# Tuning a nanobody against a Parvularcula protein

The target was a putative polyhydroxyalkanoate system protein from Parvularcula, possibly just one domain of it.

Target sequence: MARPVTVTISHEHSKEEARRRLDEGIGKLTSQFGSLAKVKHDWRGDTLDFKVRAMMQSVNGNIDVFDDYVRITVVLPDLLAGMAEKVTNNIQKQGQILLEKK

Starting nanobody (VHH): QVKLEESGGGLVQAGRSLRLSCAASEHIFRLFAMGWFRQAPGKERESVAVIYRIGSSISYADSVKGRFTISRDNAKKTLYLQMNSLKPEDTAVYYCAALKDVLSLTASWGQGTQVTVSS

In silico complex, binder last:
Amino acid sequence: MARPVTVTISHEHSKEEARRRLDEGIGKLTSQFGSLAKVKHDWRGDTLDFKVRAMMQSVNGNIDVFDDYVRITVVLPDLLAGMAEKVTNNIQKQGQILLEKK
Amino acid sequence: QVKLEESGGGLVQAGRSLRLSCAASEHIFRLFAMGWFRQAPGKERESVAVIYRIGSSISYADSVKGRFTISRDNAKKTLYLQMNSLKPEDTAVYYCAALKDVLSLTASWGQGTQVTVSS
């Protein structure tokens, strides 16, 4: 059973700067995966839709950008459903790092 | 880090079979996923077959389904790809890859083994 995982991360940037940092973070993720995975993303206003396909599995989701926080939603395939807590913790840590940089 | 070494490639006539092997430096039952990938000249590397630790589930590319079989031998730390009914379009360098932990976002790759299928 696919299950969404949702994480909220506070930030003190403008929406524009928050979007820029998220765009940069996706770019770094794409580079780190190399040929192992394909990453697609598109902005819809203040929402970033993304899809990662790696090792013949797909993970998709979105990031909603608000004035003082972002909300990240990731839809885990059934294979990864048992890892929801670990994924949540990792997203929280990486997102905090990305959005706290000055 | 997992070290991977492929073997079993070569030149073979269309319709024939080959079996690829990938020896790993550590126990493969601990790896989140292992798989075979291939890259033909001028094309992107593509996934061919993947076996996952959880549930022993297996995924195949549509172009090889029914012809190729991925398997593993945990005691020998070896991943296999049985390639039957080979076609010229199967010509590529075949790579073994392993993902130790899904959260690390890094994979180990072998050096590759050339498979050439002649008409």

Numbering runs sequentially along each chain, without an antibody scheme. The site on the target combined helical residues (Q32, F33, L79, L80, K86, V87, N90), loop residues (S35, L36, M55, M56, M83) and the strand residues K38 and Q57. Much of it was hydrophobic, with polar side chains mixed in.

All structures and outcomes here were computed rather than measured, with each change judged from a predicted complex. Every swap was in the binder, and each mutant was built from and compared with the parent, meaning the best design up to that point.

## CDR2 and the target's methionine loop

The outcome of Y52K with L99W was a large predicted loss of binding. In the parent, Y52 of CDR2 hydrogen-bonded to the target's M55 backbone and to Q57, while lying against Q57 and L79. L99 of CDR3 rested on target M55. The mutant could not be placed reliably, so its contacts were unknown. Lysine lacks tyrosine's flat ring and tryptophan needs more room than leucine, so either could have been responsible.

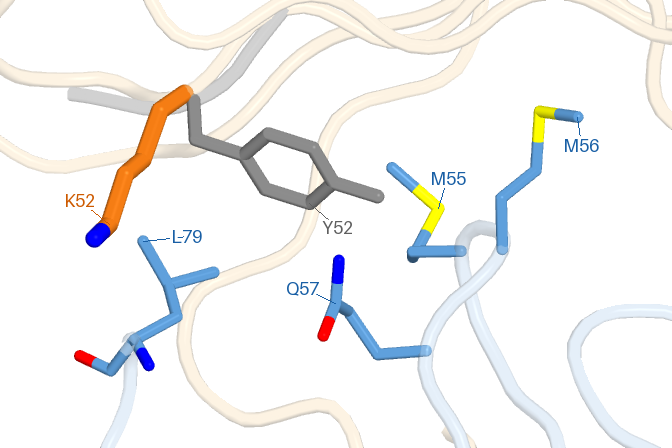
Y52K laid onto the parent's pose near target M55, M56, Q57 and L79, with the old side chain gray, the new one orange and target residues blue. Throughout, dashed lines are the polar contacts of just the one model drawn; some don't hold up in repeat predictions, and the text doesn't count them.

Per the model, V50S with I54T probably lowered affinity sharply. Both positions were in CDR2, where V50 had covered the target's M55 and M56, and I54 had met its L79. No dependable complex emerged. Each swap put a small hydroxyl-bearing side chain against a greasy surface, plausibly giving up hydrophobic burial for nothing in return.

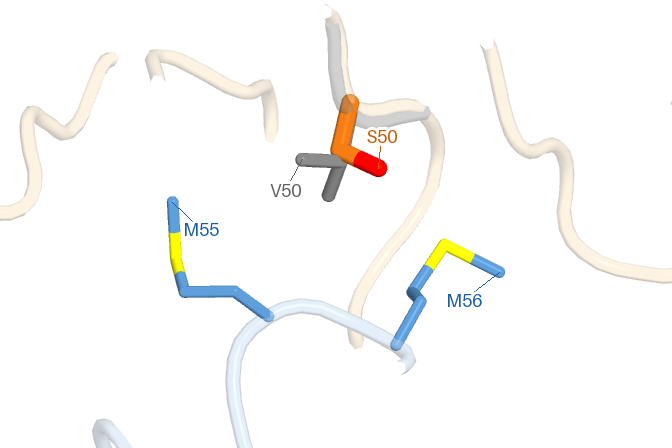
V50S laid onto the parent's pose beside target M55 and M56.

S57I with S59L, compared with the parent, produced much looser predicted binding. In CDR2, the binder's S57 had only grazed target L79, while S59 sat against target M56. The mutant's position on the target was uncertain. Although both neighbors were hydrophobic, there may have been too little space for larger, branched side chains.

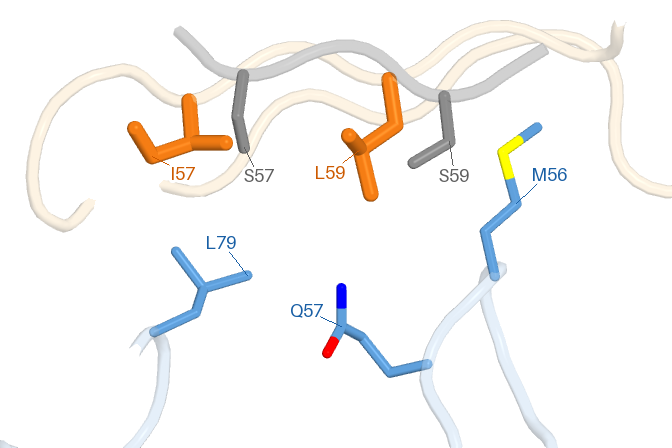
S59L and S57I with target M56, Q57 and L79.

Y52L with S59A gave a large loss in computed binding, and again no trustworthy pose. Leucine could not supply the side-chain hydrogen bonding of Y52 near target M55 and Q57, and alanine removed the hydroxyl beside target M56. The tyrosine had more contacts at stake, making it the likelier cause, though the swaps were not separated.

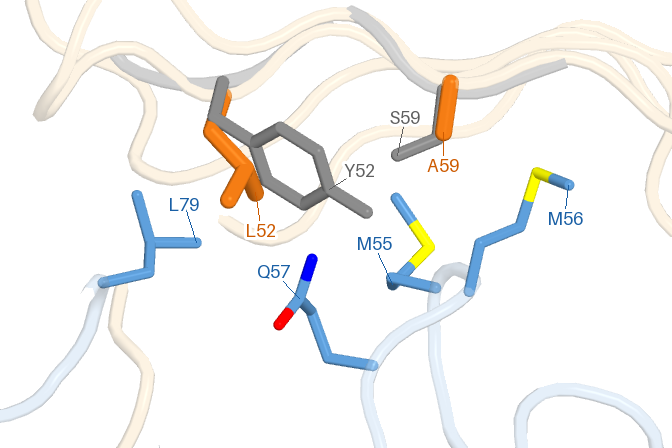
Y52L and S59A laid onto the parent's pose, with target M55, M56, Q57 and L79.

The model suggested that F32L with Y52H cut affinity heavily. The binder's F32, in CDR1, had leaned on target L79 and L80, and the mutant gave no convincing arrangement to compare. Histidine kept a ring and hydrogen-bonding ability at 52, but with a shorter reach than tyrosine. Shrinking both aromatic residues may have left the target's leucines poorly covered. The starting design remained the parent.

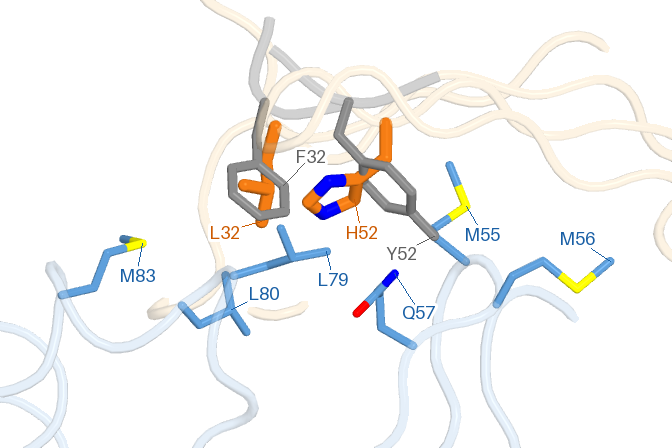
Y52H and F32L with target M55, M56, Q57, L79, L80 and M83.

## The base of CDR3 and the surrounding contacts

G55R with A97W produced tighter predicted binding than the parent. Neither original residue had touched the target consistently. W97, at the base of CDR3, now lay against target L36 and M55, whereas R55 in CDR2 only brushed L79. Elsewhere, binder F32 picked up target M55 and binder L99 picked up L36, while framework F37 lost its contact with M55.

The likeliest reading was that the indole filled unused space between hydrophobic target residues, though a contribution from the arginine could not be excluded. Both swaps went into the new parent.

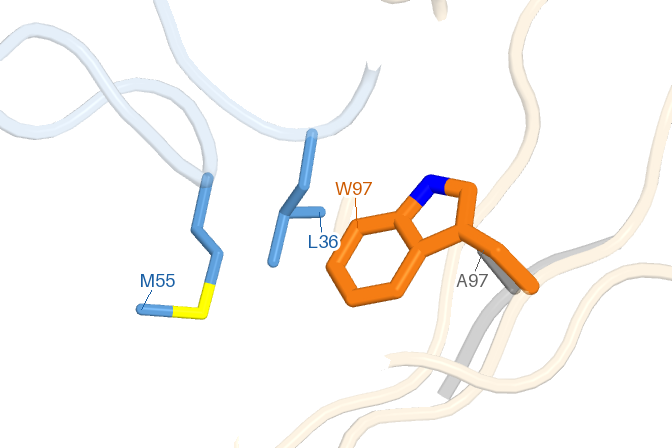
A97W with target L36 and M55.

The outcome of Y52I with S104T was a predicted loss of binding. I52 still reached target L79, but the hydrogen bonds to the M55 backbone and Q57 disappeared, along with the packing against Q57. T104 in CDR3 made only glancing contact with target Q32, where serine had made none consistently. Binder S57 settled against L79, and binder L99 let go of L36. Hydrophobic contact alone apparently could not replace tyrosine's mix of packing and polar bonds, so far as a paired swap could show. The parent stayed.

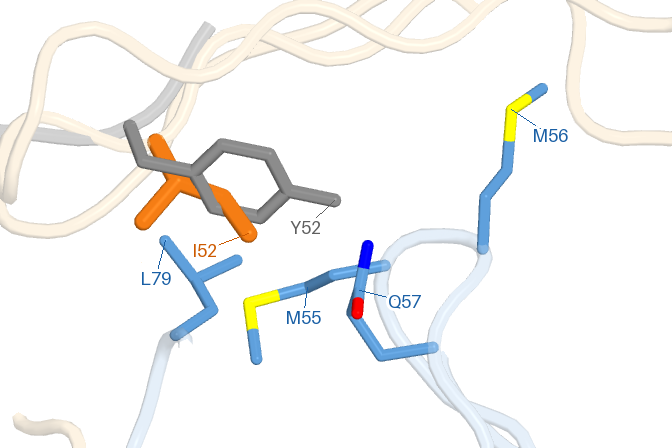
Y52I with target M55, M56, Q57 and L79.

Per the model, I58P with L103F probably did not alter affinity. Position 58 in CDR2 stayed clear of the target as either residue. In CDR3, L103 had rested on target N90, and F103 spread across M83, K86, V87 and N90, while binder F32 regained L79. The contacts did not explain why this broader coverage brought no benefit. Neither swap was kept.

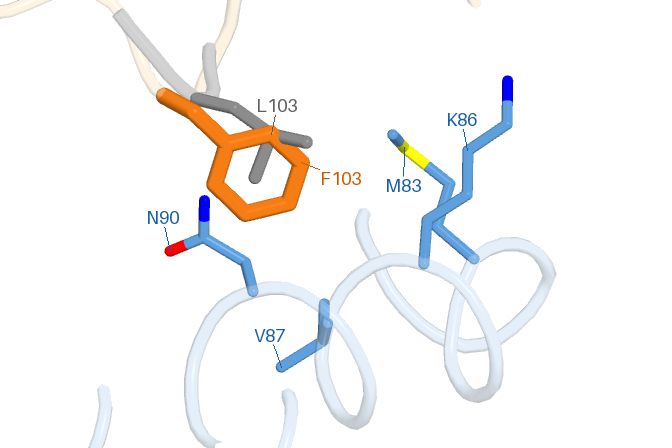
L103F with target M83, K86, V87 and N90.

L103A with L105M, set against the parent, produced looser modelled binding. A103 scarcely reached target K86 and N90, giving up the leucine's packing on N90. Farther along CDR3, L105 had covered target Q32 and F33, but M105 held only F33. Binder L99 also lost L36. Thinner coverage of the helices was a reasonable explanation, with the blame unresolved between the swaps.

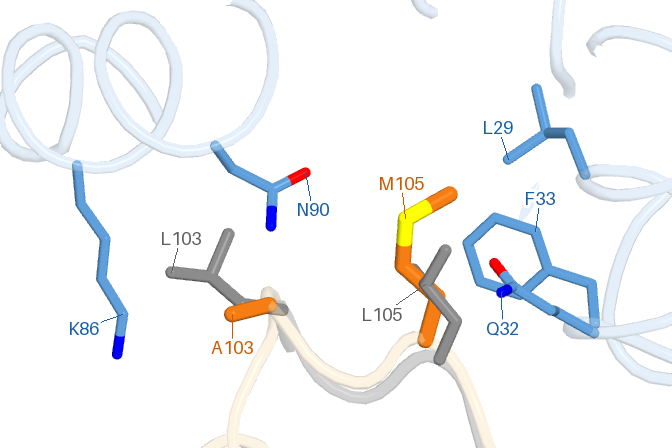
L105M and L103A with target L29, Q32, F33, K86 and N90.

V50I with S104L brought a large predicted loss of binding, with no reliable placement on the target. V50 had been nestled against target M55 and M56, whereas S104 had no lasting contact. Both serine and isoleucine at 50 had now appeared in much weaker predictions, suggesting a snug space suited to valine. Each came with a second swap, however, so that remained an inference.

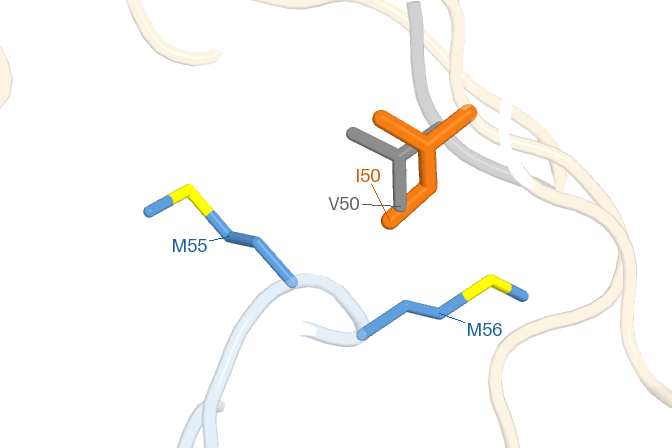
V50I with target M55 and M56.

By the model's estimate, Y52Q with A107F lowered affinity steeply, and the pose was again uncertain. Glutamine can form hydrogen bonds, but it offered no ring to replace Y52 against target Q57 and L79. A107 in CDR3 had already been touching target L36, so phenylalanine may have crowded that spot. The parent was still the G55R and A97W design.

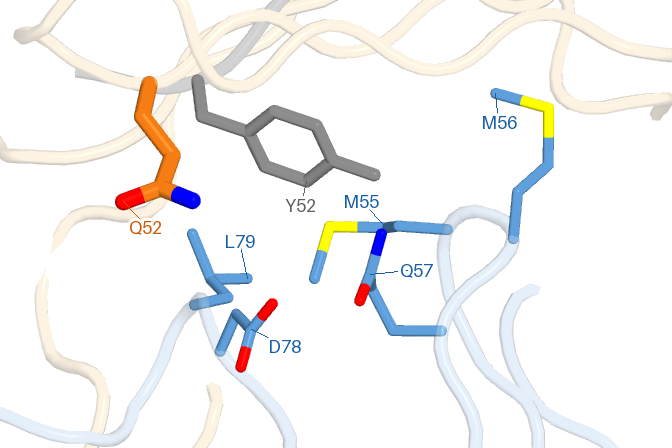
Y52Q with target M55, M56, Q57, D78 and L79.

## CDR3 along the target's helices

V102L with S104K produced predicted binding equivalent to the parent's. V102 in CDR3 had touched target M83, and the longer leucine reached L80 as well. K104 merely skimmed target Q32. Either both swaps mattered little or their effects cancelled, and the pair was not carried forward.

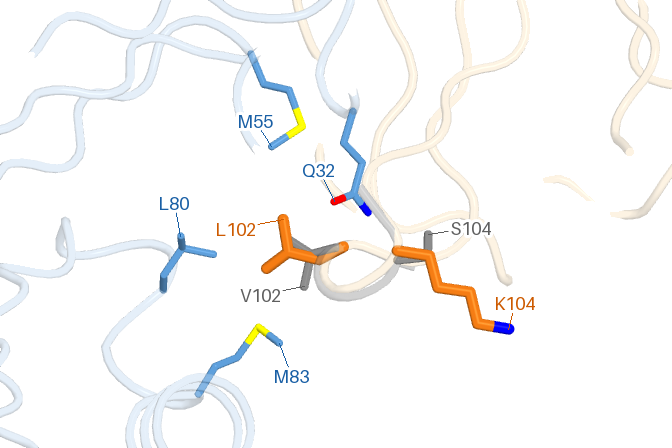
V102L and S104K with target Q32, M55, L80 and M83.

The outcome of V102L with L105P was a predicted gain in binding. L102 again spanned target L80 and M83, while P105 kept the leucine's contacts with target Q32 and F33. Proline restricts the backbone and may have steadied CDR3 in a suitable shape while presenting a compact nonpolar ring. The contrast with the previous mutant pointed toward proline, although that comparison also differed at 104. This became the parent.

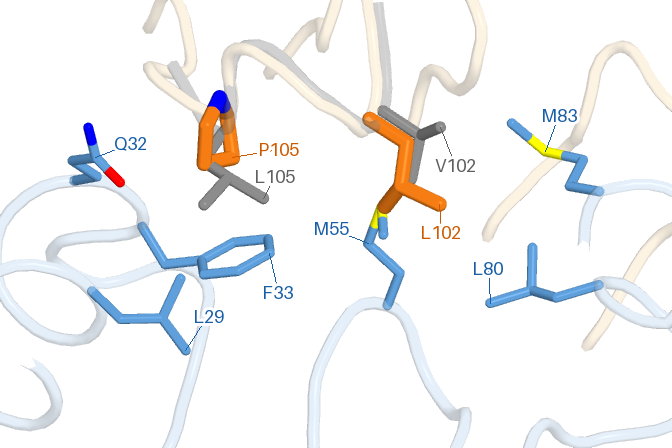
V102L and L105P with target L29, Q32, F33, M55, L80 and M83.

Per the model, F32H with P105R probably reduced affinity by a wide margin. Binder F32 had lain against target M55 and L80, and H32 made no persistent contact. R105 hydrogen-bonded to target Q32 and Q94 and still packed against Q32, but left F33. Binder L102 gained M55, L103 traded N90 for M83, and A107 moved against L36. The new hydrogen bonds seemingly could not make up for the hydrophobic packing lost at both swapped positions.

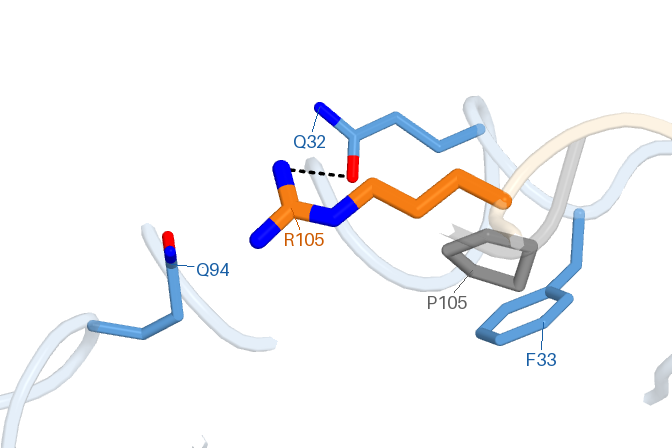
P105R with target Q32, F33 and Q94.

L102V with L103N produced far looser computed binding than the parent. Going back to valine kept target M83 but gave up L80. L103 had covered target K86 and N90, while N103 retained only K86. Valine had served at 102 in earlier parents, making asparagine the stronger suspect. Together with the alanine and phenylalanine mutants, this suggested that 103 suited a sizeable nonpolar side chain, even beside polar target residues. The parent was unchanged.

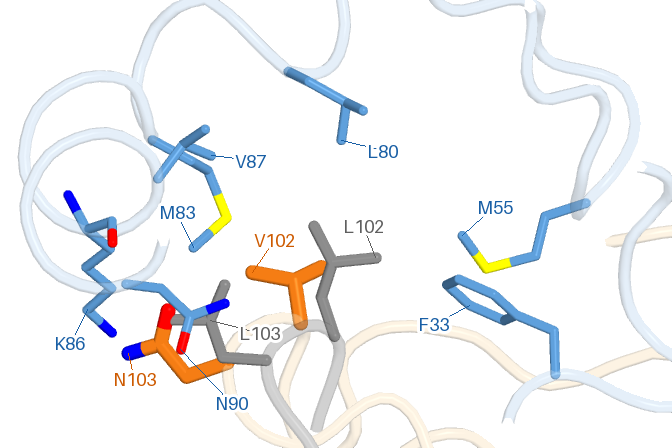
L103N and L102V with target F33, M55, L80, M83, K86, V87 and N90.

R30S with A107V gave a predicted gain in binding. Position 30 in CDR1 had no regular target contact before or after. In this parent A107 only just reached target L36, whereas V107 sat against both F33 and L36. Framework W109 lost its contact with target S35. Valine plausibly filled a small hydrophobic gap, though an indirect effect of R30S remained possible. Both swaps were kept.

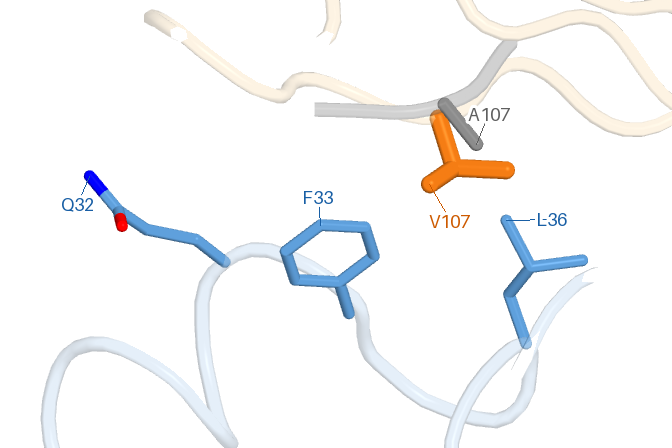
A107V with target Q32, F33 and L36.

## The interface as a whole

The best design carried R30S, G55R, A97W, V102L, L105P and A107V. It was predicted to bind far better than the starting nanobody, with a confidently modelled interface.

Final sequence: QVKLEESGGGLVQAGRSLRLSCAASEHIFSLFAMGWFRQAPGKERESVAVIYRIRSSISYADSVKGRFTISRDNAKKTLYLQMNSLKPEDTAVYYCWALKDLLSPTVSWGQGTQVTVSS

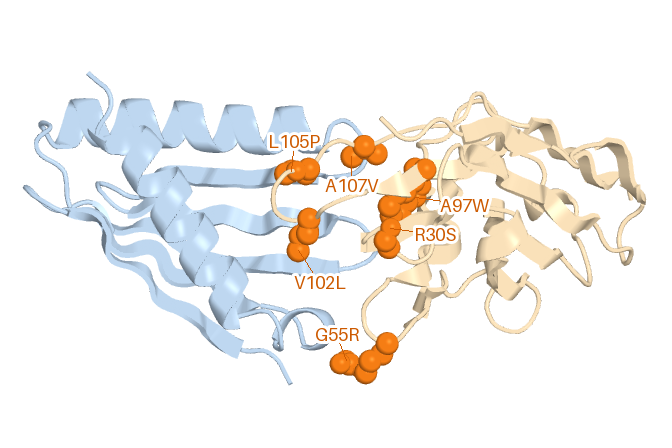
The whole final complex, with the target pale blue, the binder pale orange and side chains that differ from the start as orange spheres.

The predictions favored nonpolar side chains of well-matched size around the target's F33, L36, M55, M56, L79, L80 and M83. On the binder, that meant a large aromatic at 97, phenylalanine at 32, valine at 50 and 107, isoleucine at 54, leucine at 99 and 102, and compact proline at 105. Position 103 took leucine or phenylalanine against target K86 and N90.

They also favored keeping Y52, which combined packing with hydrogen bonds to the target's M55 backbone and Q57. Every mutant that replaced it was predicted to be weaker. In the framework, E44 formed a salt bridge with target K38 and R45 hydrogen-bonded to S35, while F37 and W109 met L36 and S47 met M56, though none of these was varied.

Because the swaps came in pairs, the individual preferences remain inferences. The predictions argued against polar replacements at 32, 50, 54, 103 and 105, extra bulk at 50, 57 and 59, and anything as large as phenylalanine at 107. They favored adding hydrophobic volume where there was room for it, while leaving the tyrosine's hydrogen bonds intact.